Q: The target is a DUF309 domain-containing protein from Gemmatimonadota, and the binder is a 72-residue minibinder.

Target: MTPPRALPPEYRQFVDEFNRGWYWASHETLEDAWRRTRSEFYHGLILVASAFVHVQRENAHGVAAQIDKAVAALSAYRPQYLGLDVTRLIDHLREVRTVRHDLTRSEGGARGIARPLLRLEERLVHGTEPELDPE

Starting design: MEWLIDLLRRGMSDAESEAIYWRLRDERKRLKAAGGDPARIRELRRQVDLLFVTWRAGFTTEELEAEIRRYQ

How does the binder sit?

A: All structures and binding changes here are computed, not measured. On binder helix 2, Tyr21, Trp22, Arg25, Asp26 and Lys29 face the stretch around target Glu31, Asp32 and Arg35. Helix 3 lies across target Trp24, and the following loop and helix 4 meet target His54, Arg57 and His61. This design is our first template, which is replaced whenever a step improves on it. Residues belong to the binder unless marked as the target's.

Q: Asp26 forms a salt bridge with target Arg35, and Glu67 another with target Arg57. Should D26Q/E67Q go into affinity maturation?

A: No; it is predicted to undermine binding severely, and no reliable pose emerges. Glutamine can hydrogen-bond but has no charge to complement arginine, so one or both bridges probably matter.

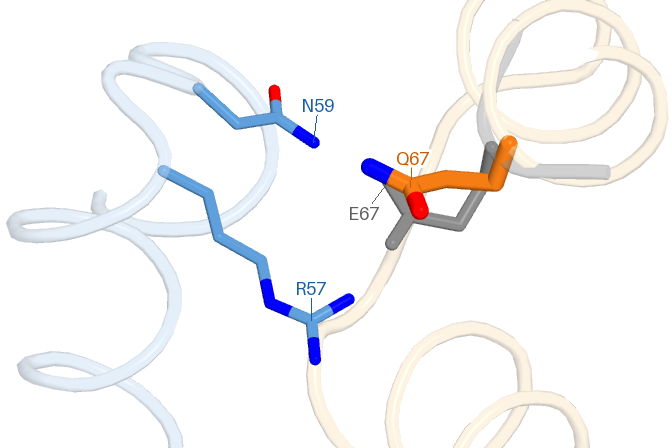
E67Q overlaid on the template's pose, with the old side chain gray, the new one orange, and target Arg57 and Asn59 blue. Dashes in these pictures mark polar contacts in a single prediction; the text follows the consensus of the predictions, so the two can differ.

Q: In the loop, Trp55 grazes target Gln66 and Phe59 rests against target His54. Is binding lost with W55F/F59N?

A: No, predicted binding is preserved, and the template stays. Neither new residue holds a contact. Val53 loses its backbone hydrogen bond to target His54, while Tyr71 settles against target Arg57. Neither original side chain seems essential.

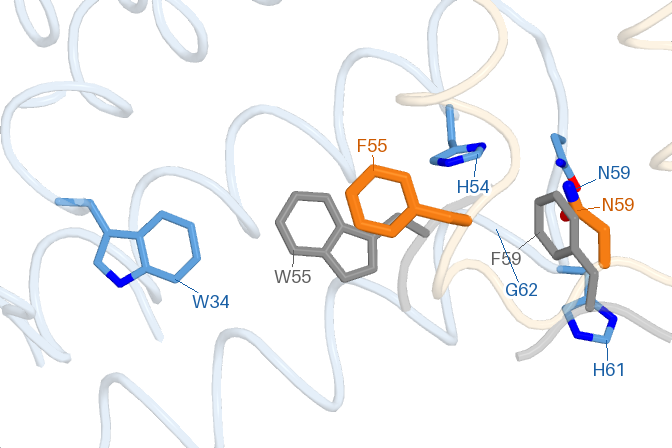
F59N and W55F with target Trp34, His54, Asn59, His61 and Gly62.

Q: Consider W22K/K29Q. Trp22 lies against target Glu31, Trp34 and Arg35, and Lys29 pairs with target Asp32. Does this raise, lower or preserve binding?

A: It lowers predicted binding sharply, leaving the pose uncertain. Lysine lacks tryptophan's broad face and may repel target Arg35, while glutamine cannot form a salt bridge. Either substitution could be responsible.

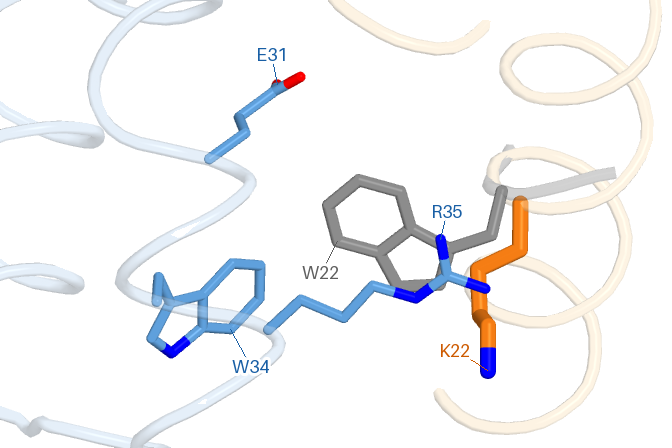
W22K overlaid on the template's pose, beside target Glu31, Trp34 and Arg35.

Q: The backbone of loop residue Arg56 hydrogen-bonds to target Lys69, while Ala66 in helix 4 has no lasting contact. Can I order R56G/A66R without worrying about losing binding?

A: Yes, binding is predicted to improve, and this becomes the template. Gly56 only brushes the target, but Arg66 hydrogen-bonds to target Asn59, as Glu67 now does. Arg45 leaves target Trp24 for a salt bridge with target Glu28, which Asp49 also approaches. Arginine's reach at 66 may help, as may removing a positive charge near target Lys69.

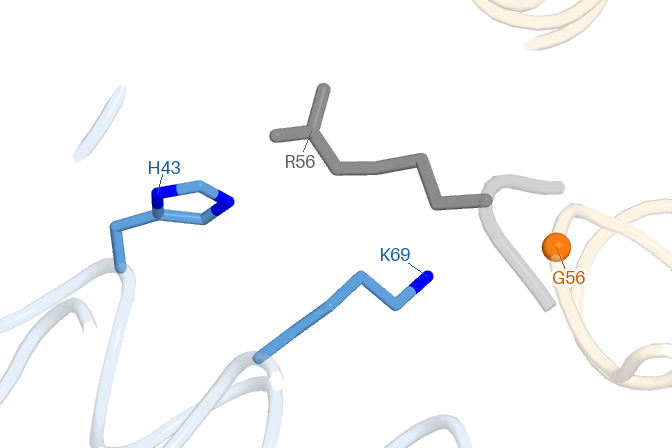
R56G with target His43 and Lys69.

Q: Phe59 now touches target His54 and Asn59. I'm deciding whether to order F59L. Does it bind better or worse than the template?

A: Far better, by prediction, so F59L is carried forward. Leu59 keeps the contact with target Asn59, Glu63 also packs there, and Thr60 meets target His61, although Asp49 loses a hydrogen bond to target Trp24. A smaller hydrophobic side chain may let the loop settle while retaining packing that asparagine did not supply on the earlier template.

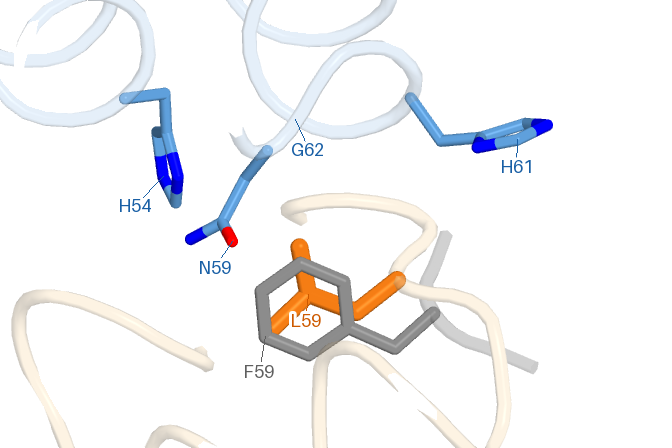
F59L with target His54, Asn59, His61 and Gly62.

Q: Asp49 in helix 3 rests on target Trp24, near the like charge of target Glu28. Arg66 hydrogen-bonds to target Asn59 and the backbone of target Arg57 and Glu58. Is D49K/R66H beneficial, detrimental or neutral?

A: Detrimental in the prediction, so the template stands. Lys49 still lies on target Trp24, but His66 makes no stable contact. Histidine is probably too short to replace arginine's bonds, and any charge relief at 49 fails to compensate.

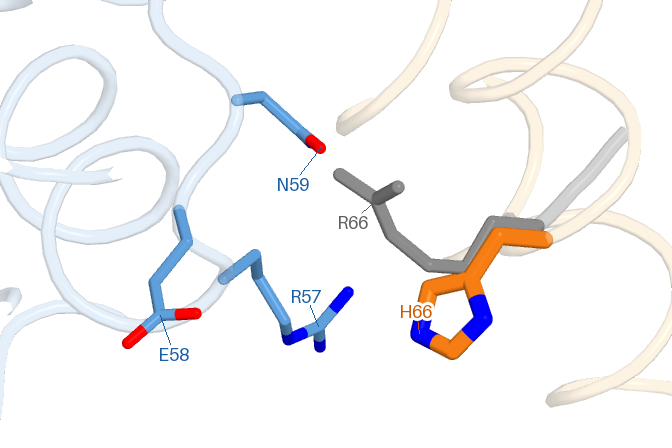
R66H with target Arg57, Glu58 and Asn59.

Q: Arg45 in helix 3 pairs with target Glu28, and Trp55 skims target Gln66 and Lys69. Should R45K/W55I go into affinity maturation?

A: Yes; it boosts modelled binding and becomes the template. Lys45 keeps the salt bridge, Ile55 skims the same residues, and Ala57 gains a backbone-to-backbone hydrogen bond with target Gly62. A less bulky loop may fit better, though neither substitution can be credited alone.

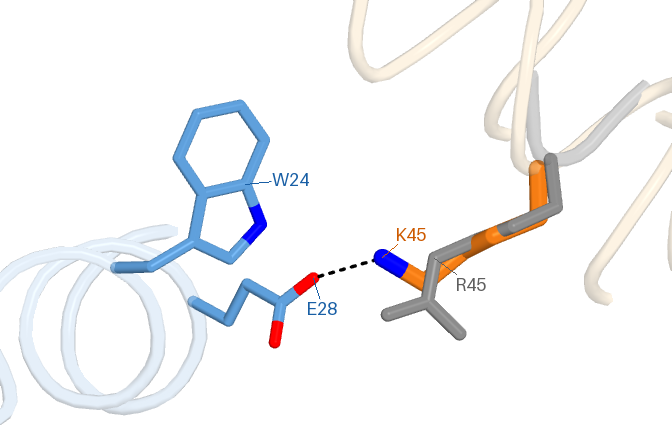
R45K with target Trp24 and Glu28.

Q: Glu67 has a salt bridge to target Arg57 and a hydrogen bond to target Asn59. Is binding lost with E67N?

A: Yes, predicted binding declines, so Glu67 stays. Asn67 hydrogen-bonds to both partners, but the salt bridge is gone. That suggests the negative charge matters, consistent with the step containing E67Q.

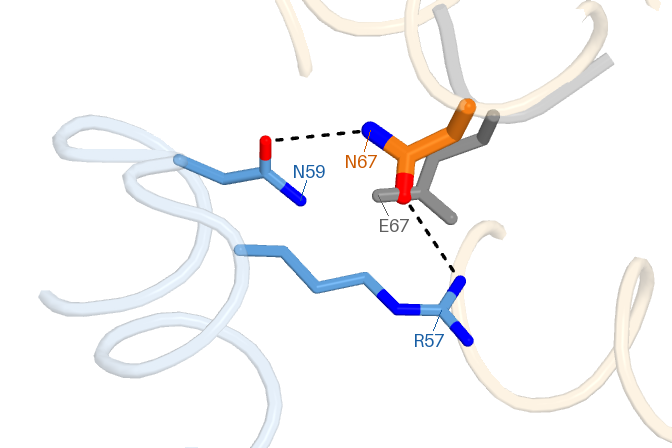
E67N with target Arg57 and Asn59.

Q: Consider Y21R/E63D. Tyr21 touches and hydrogen-bonds to target Glu31. Glu63 in helix 4 lies against target Asn59 and His61, bonding to that histidine and the backbone of target Ala60. Does binding rise, fall or hold?

A: It is predicted to hold, and the template is unchanged. Arg21 forms a salt bridge with target Glu31, while the shorter Asp63 keeps only its packing against target Asn59. A gain may offset a loss, or both may matter little.

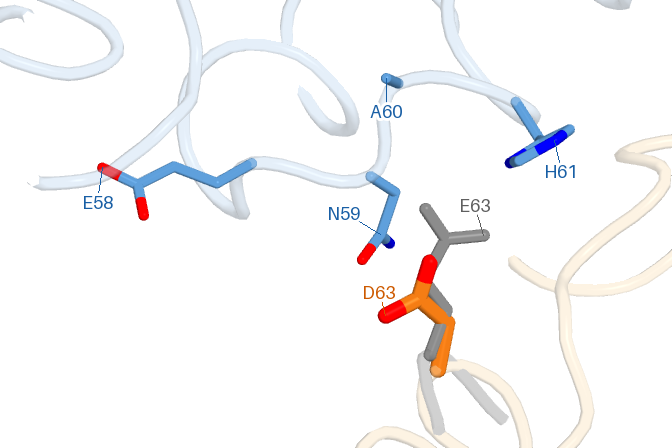
E63D with target Glu58, Asn59, Ala60 and His61.

Q: Phe52 in helix 3 nestles against target Trp24, His27 and Ser50. Tyr71 in helix 4 leans on and hydrogen-bonds to target Arg57. Can I safely order F52R/Y71H?

A: No, binding is expected to drop steeply, and the binder cannot be placed with confidence. Charged arginine probably suits the aromatic surroundings poorly, though shortening the side chain at 71 may contribute.

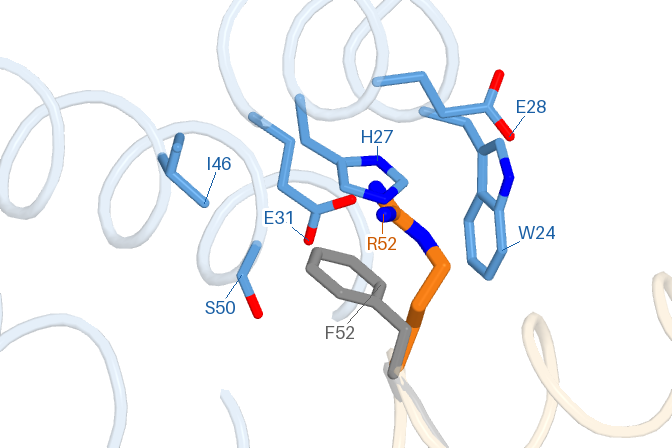
F52R overlaid on the template's pose, among target Trp24, His27, Glu28, Glu31, Ile46 and Ser50.

Q: Arg25 bridges to target Glu31 and Asp32, close to target Arg35, and Lys45 bridges to target Glu28. Would R25M/K45G bind better or worse than the template?

A: Much worse, as modelled. Met25 only grazes target Glu31, and Gly45 has no persistent contact. This acidic stretch of the target apparently needs positive partners, though the two losses cannot be separated.

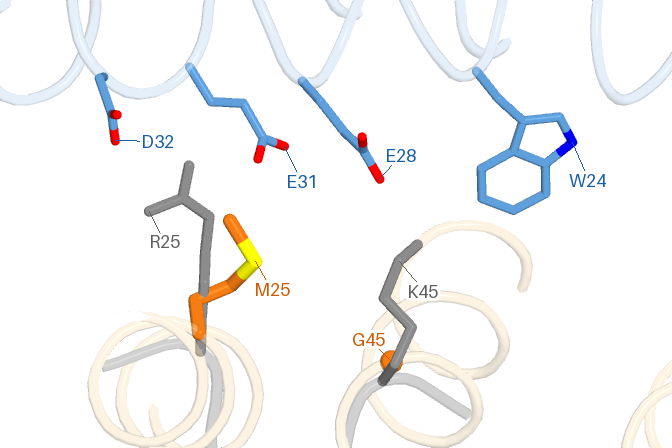
R25M and K45G with target Trp24, Glu28, Glu31 and Asp32.

Q: Binder Val53 in helix 3 touches target Trp24 and has a backbone hydrogen bond to target His54. Ile55 brushes target Gln66 and Lys69. Choose a label for V53I/I55W: beneficial, detrimental or neutral.

A: Neutral for predicted binding, so neither is kept. Ile53 retains valine's contacts and adds packing against target Val53 and His54, while Trp55 stays marginal. The extra packing may add little, or restoring tryptophan may cancel it.

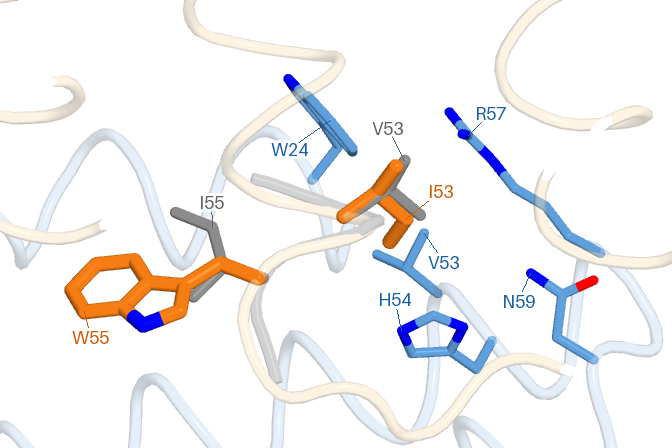
V53I and I55W with target Trp24, Val53, His54, Arg57 and Asn59.

Q: Binder Val53 still sits by target Trp24 and His54, and Glu63 by target Asn59, Ala60 and His61. Is binding lost with V53Q/E63N?

A: Yes, computed binding declines greatly. Gln53 hydrogen-bonds to target His54 and touches target Arg57 but leaves target Trp24, and Asn63 loses hold. The Lys45 salt bridge and Ala57 backbone bond also disappear, suggesting that a polar residue at 53, a shorter neutral one at 63, or both shift the binder's seating.

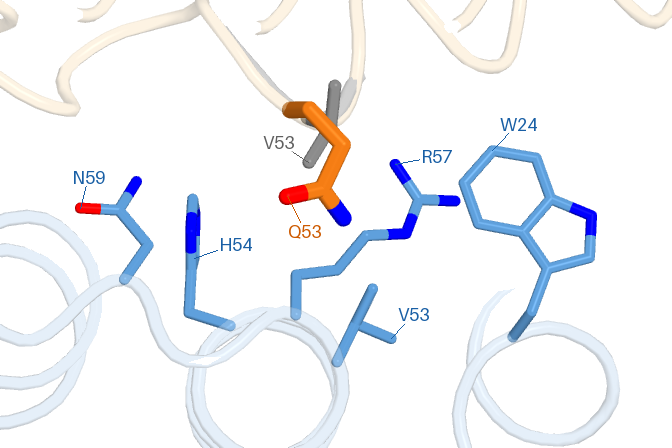
V53Q with target Trp24, Val53, His54, Arg57 and Asn59.

Q: Consider F52S/G58A. Phe52 contacts target Trp24, His27 and Ser50, while Gly58 in the loop just reaches target His61. Does this raise, lower or preserve binding?

A: It lowers predicted binding drastically, with no dependable pose. Serine is probably too small to fill the ring's space, although alanine could also restrict the loop's shape.

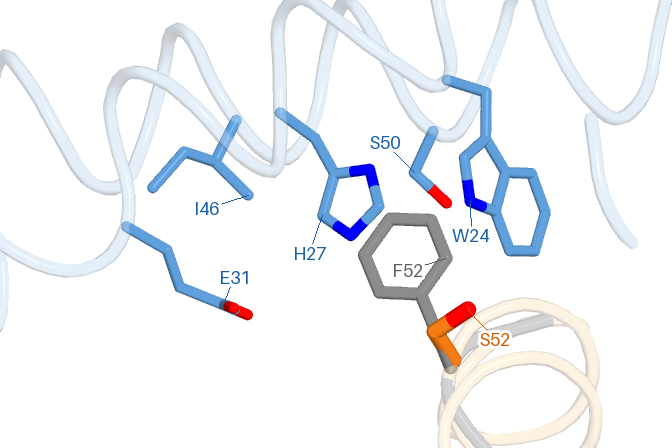
F52S overlaid on the template's pose, among target Trp24, His27, Glu31, Ile46 and Ser50.

Q: With Phe52 in that same site and Tyr71 against target Arg57, can I order F52E/Y71A without losing binding?

A: No, a large drop is predicted. Glu52 still touches target Trp24 and His27 and hydrogen-bonds to the latter, but it brings negative charge near target Glu28 and Glu31. Ala71 has no firm contact. Repulsion and lost packing may both contribute.

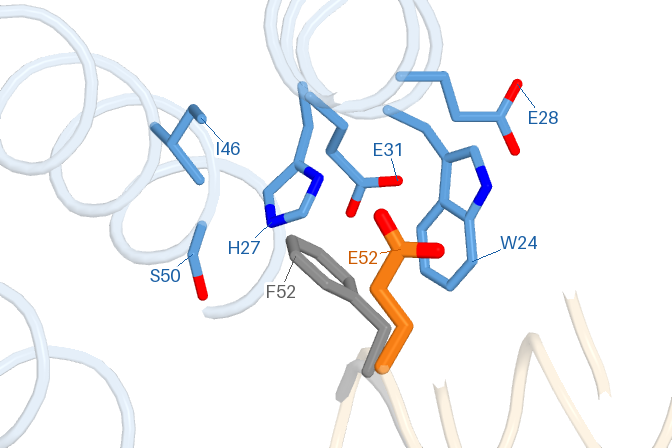
F52E with target Trp24, His27, Glu28, Glu31, Ile46 and Ser50.

Q: Arg66 hydrogen-bonds to target Arg57, Glu58 and Asn59, and Arg70 lies against target Arg57 despite their like charges. Would R66V/R70G bind better or worse than the template?

A: Far worse, according to the prediction. Neither new residue keeps a contact, and Glu63 loses its bond to the backbone of target Ala60. Valine's side chain cannot donate hydrogen bonds, and glycine may both remove packing and loosen helix 4.

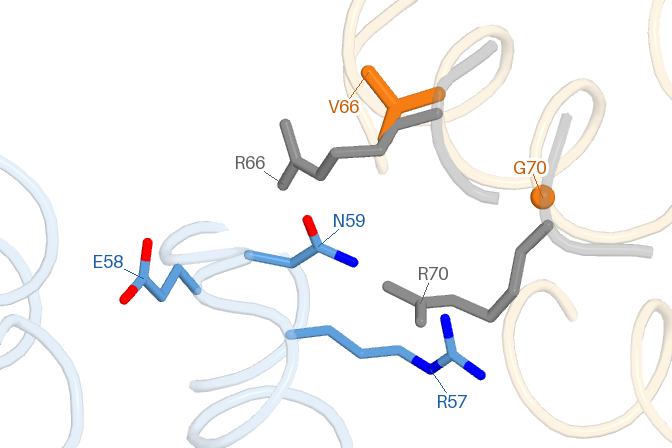
R66V and R70G with target Arg57, Glu58 and Asn59.

Q: Which design comes out best overall?

A: The template carrying R45K/W55I/R56G/F59L/A66R. Its interface is confidently modelled, and its predicted binding is far better than the starting design's.

Final design: MEWLIDLLRRGMSDAESEAIYWRLRDERKRLKAAGGDPARIRELKRQVDLLFVTIGAGLTTEELEREIRRYQ

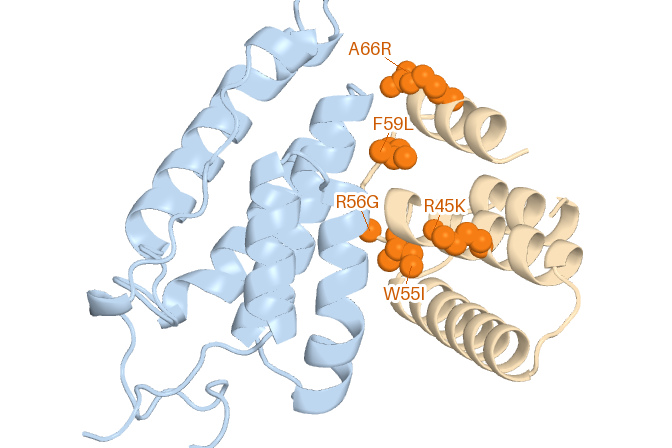
The final complex, with the target pale blue, the binder pale orange and the substituted side chains as orange spheres.

Q: What does this target want from a binder?

A: The predictions favor hydrophobic packing around target Trp24, with phenylalanine at binder position 52 and valine or isoleucine at 53, plus Trp22 against target Trp34. They also favor complementary charges: Arg25, Lys29 and Lys45 facing target Glu28, Glu31 and Asp32, with Asp26 at target Arg35 and Glu67 at target Arg57.

Around target Asn59 and His61, they favor a compact hydrophobic Leu59 and long hydrogen-bonding side chains such as Arg66 and Glu63, with Arg70 and Tyr71 against target Arg57. Positions 21 and 55 appear more tolerant, and aspartate may serve at 63.

They argue against small or charged residues at 52, polar ones at 53, neutralized salt bridges and a shorter side chain at 66. Only F59L and E67N isolate a single position, so the other preferences are inferred from paired substitutions.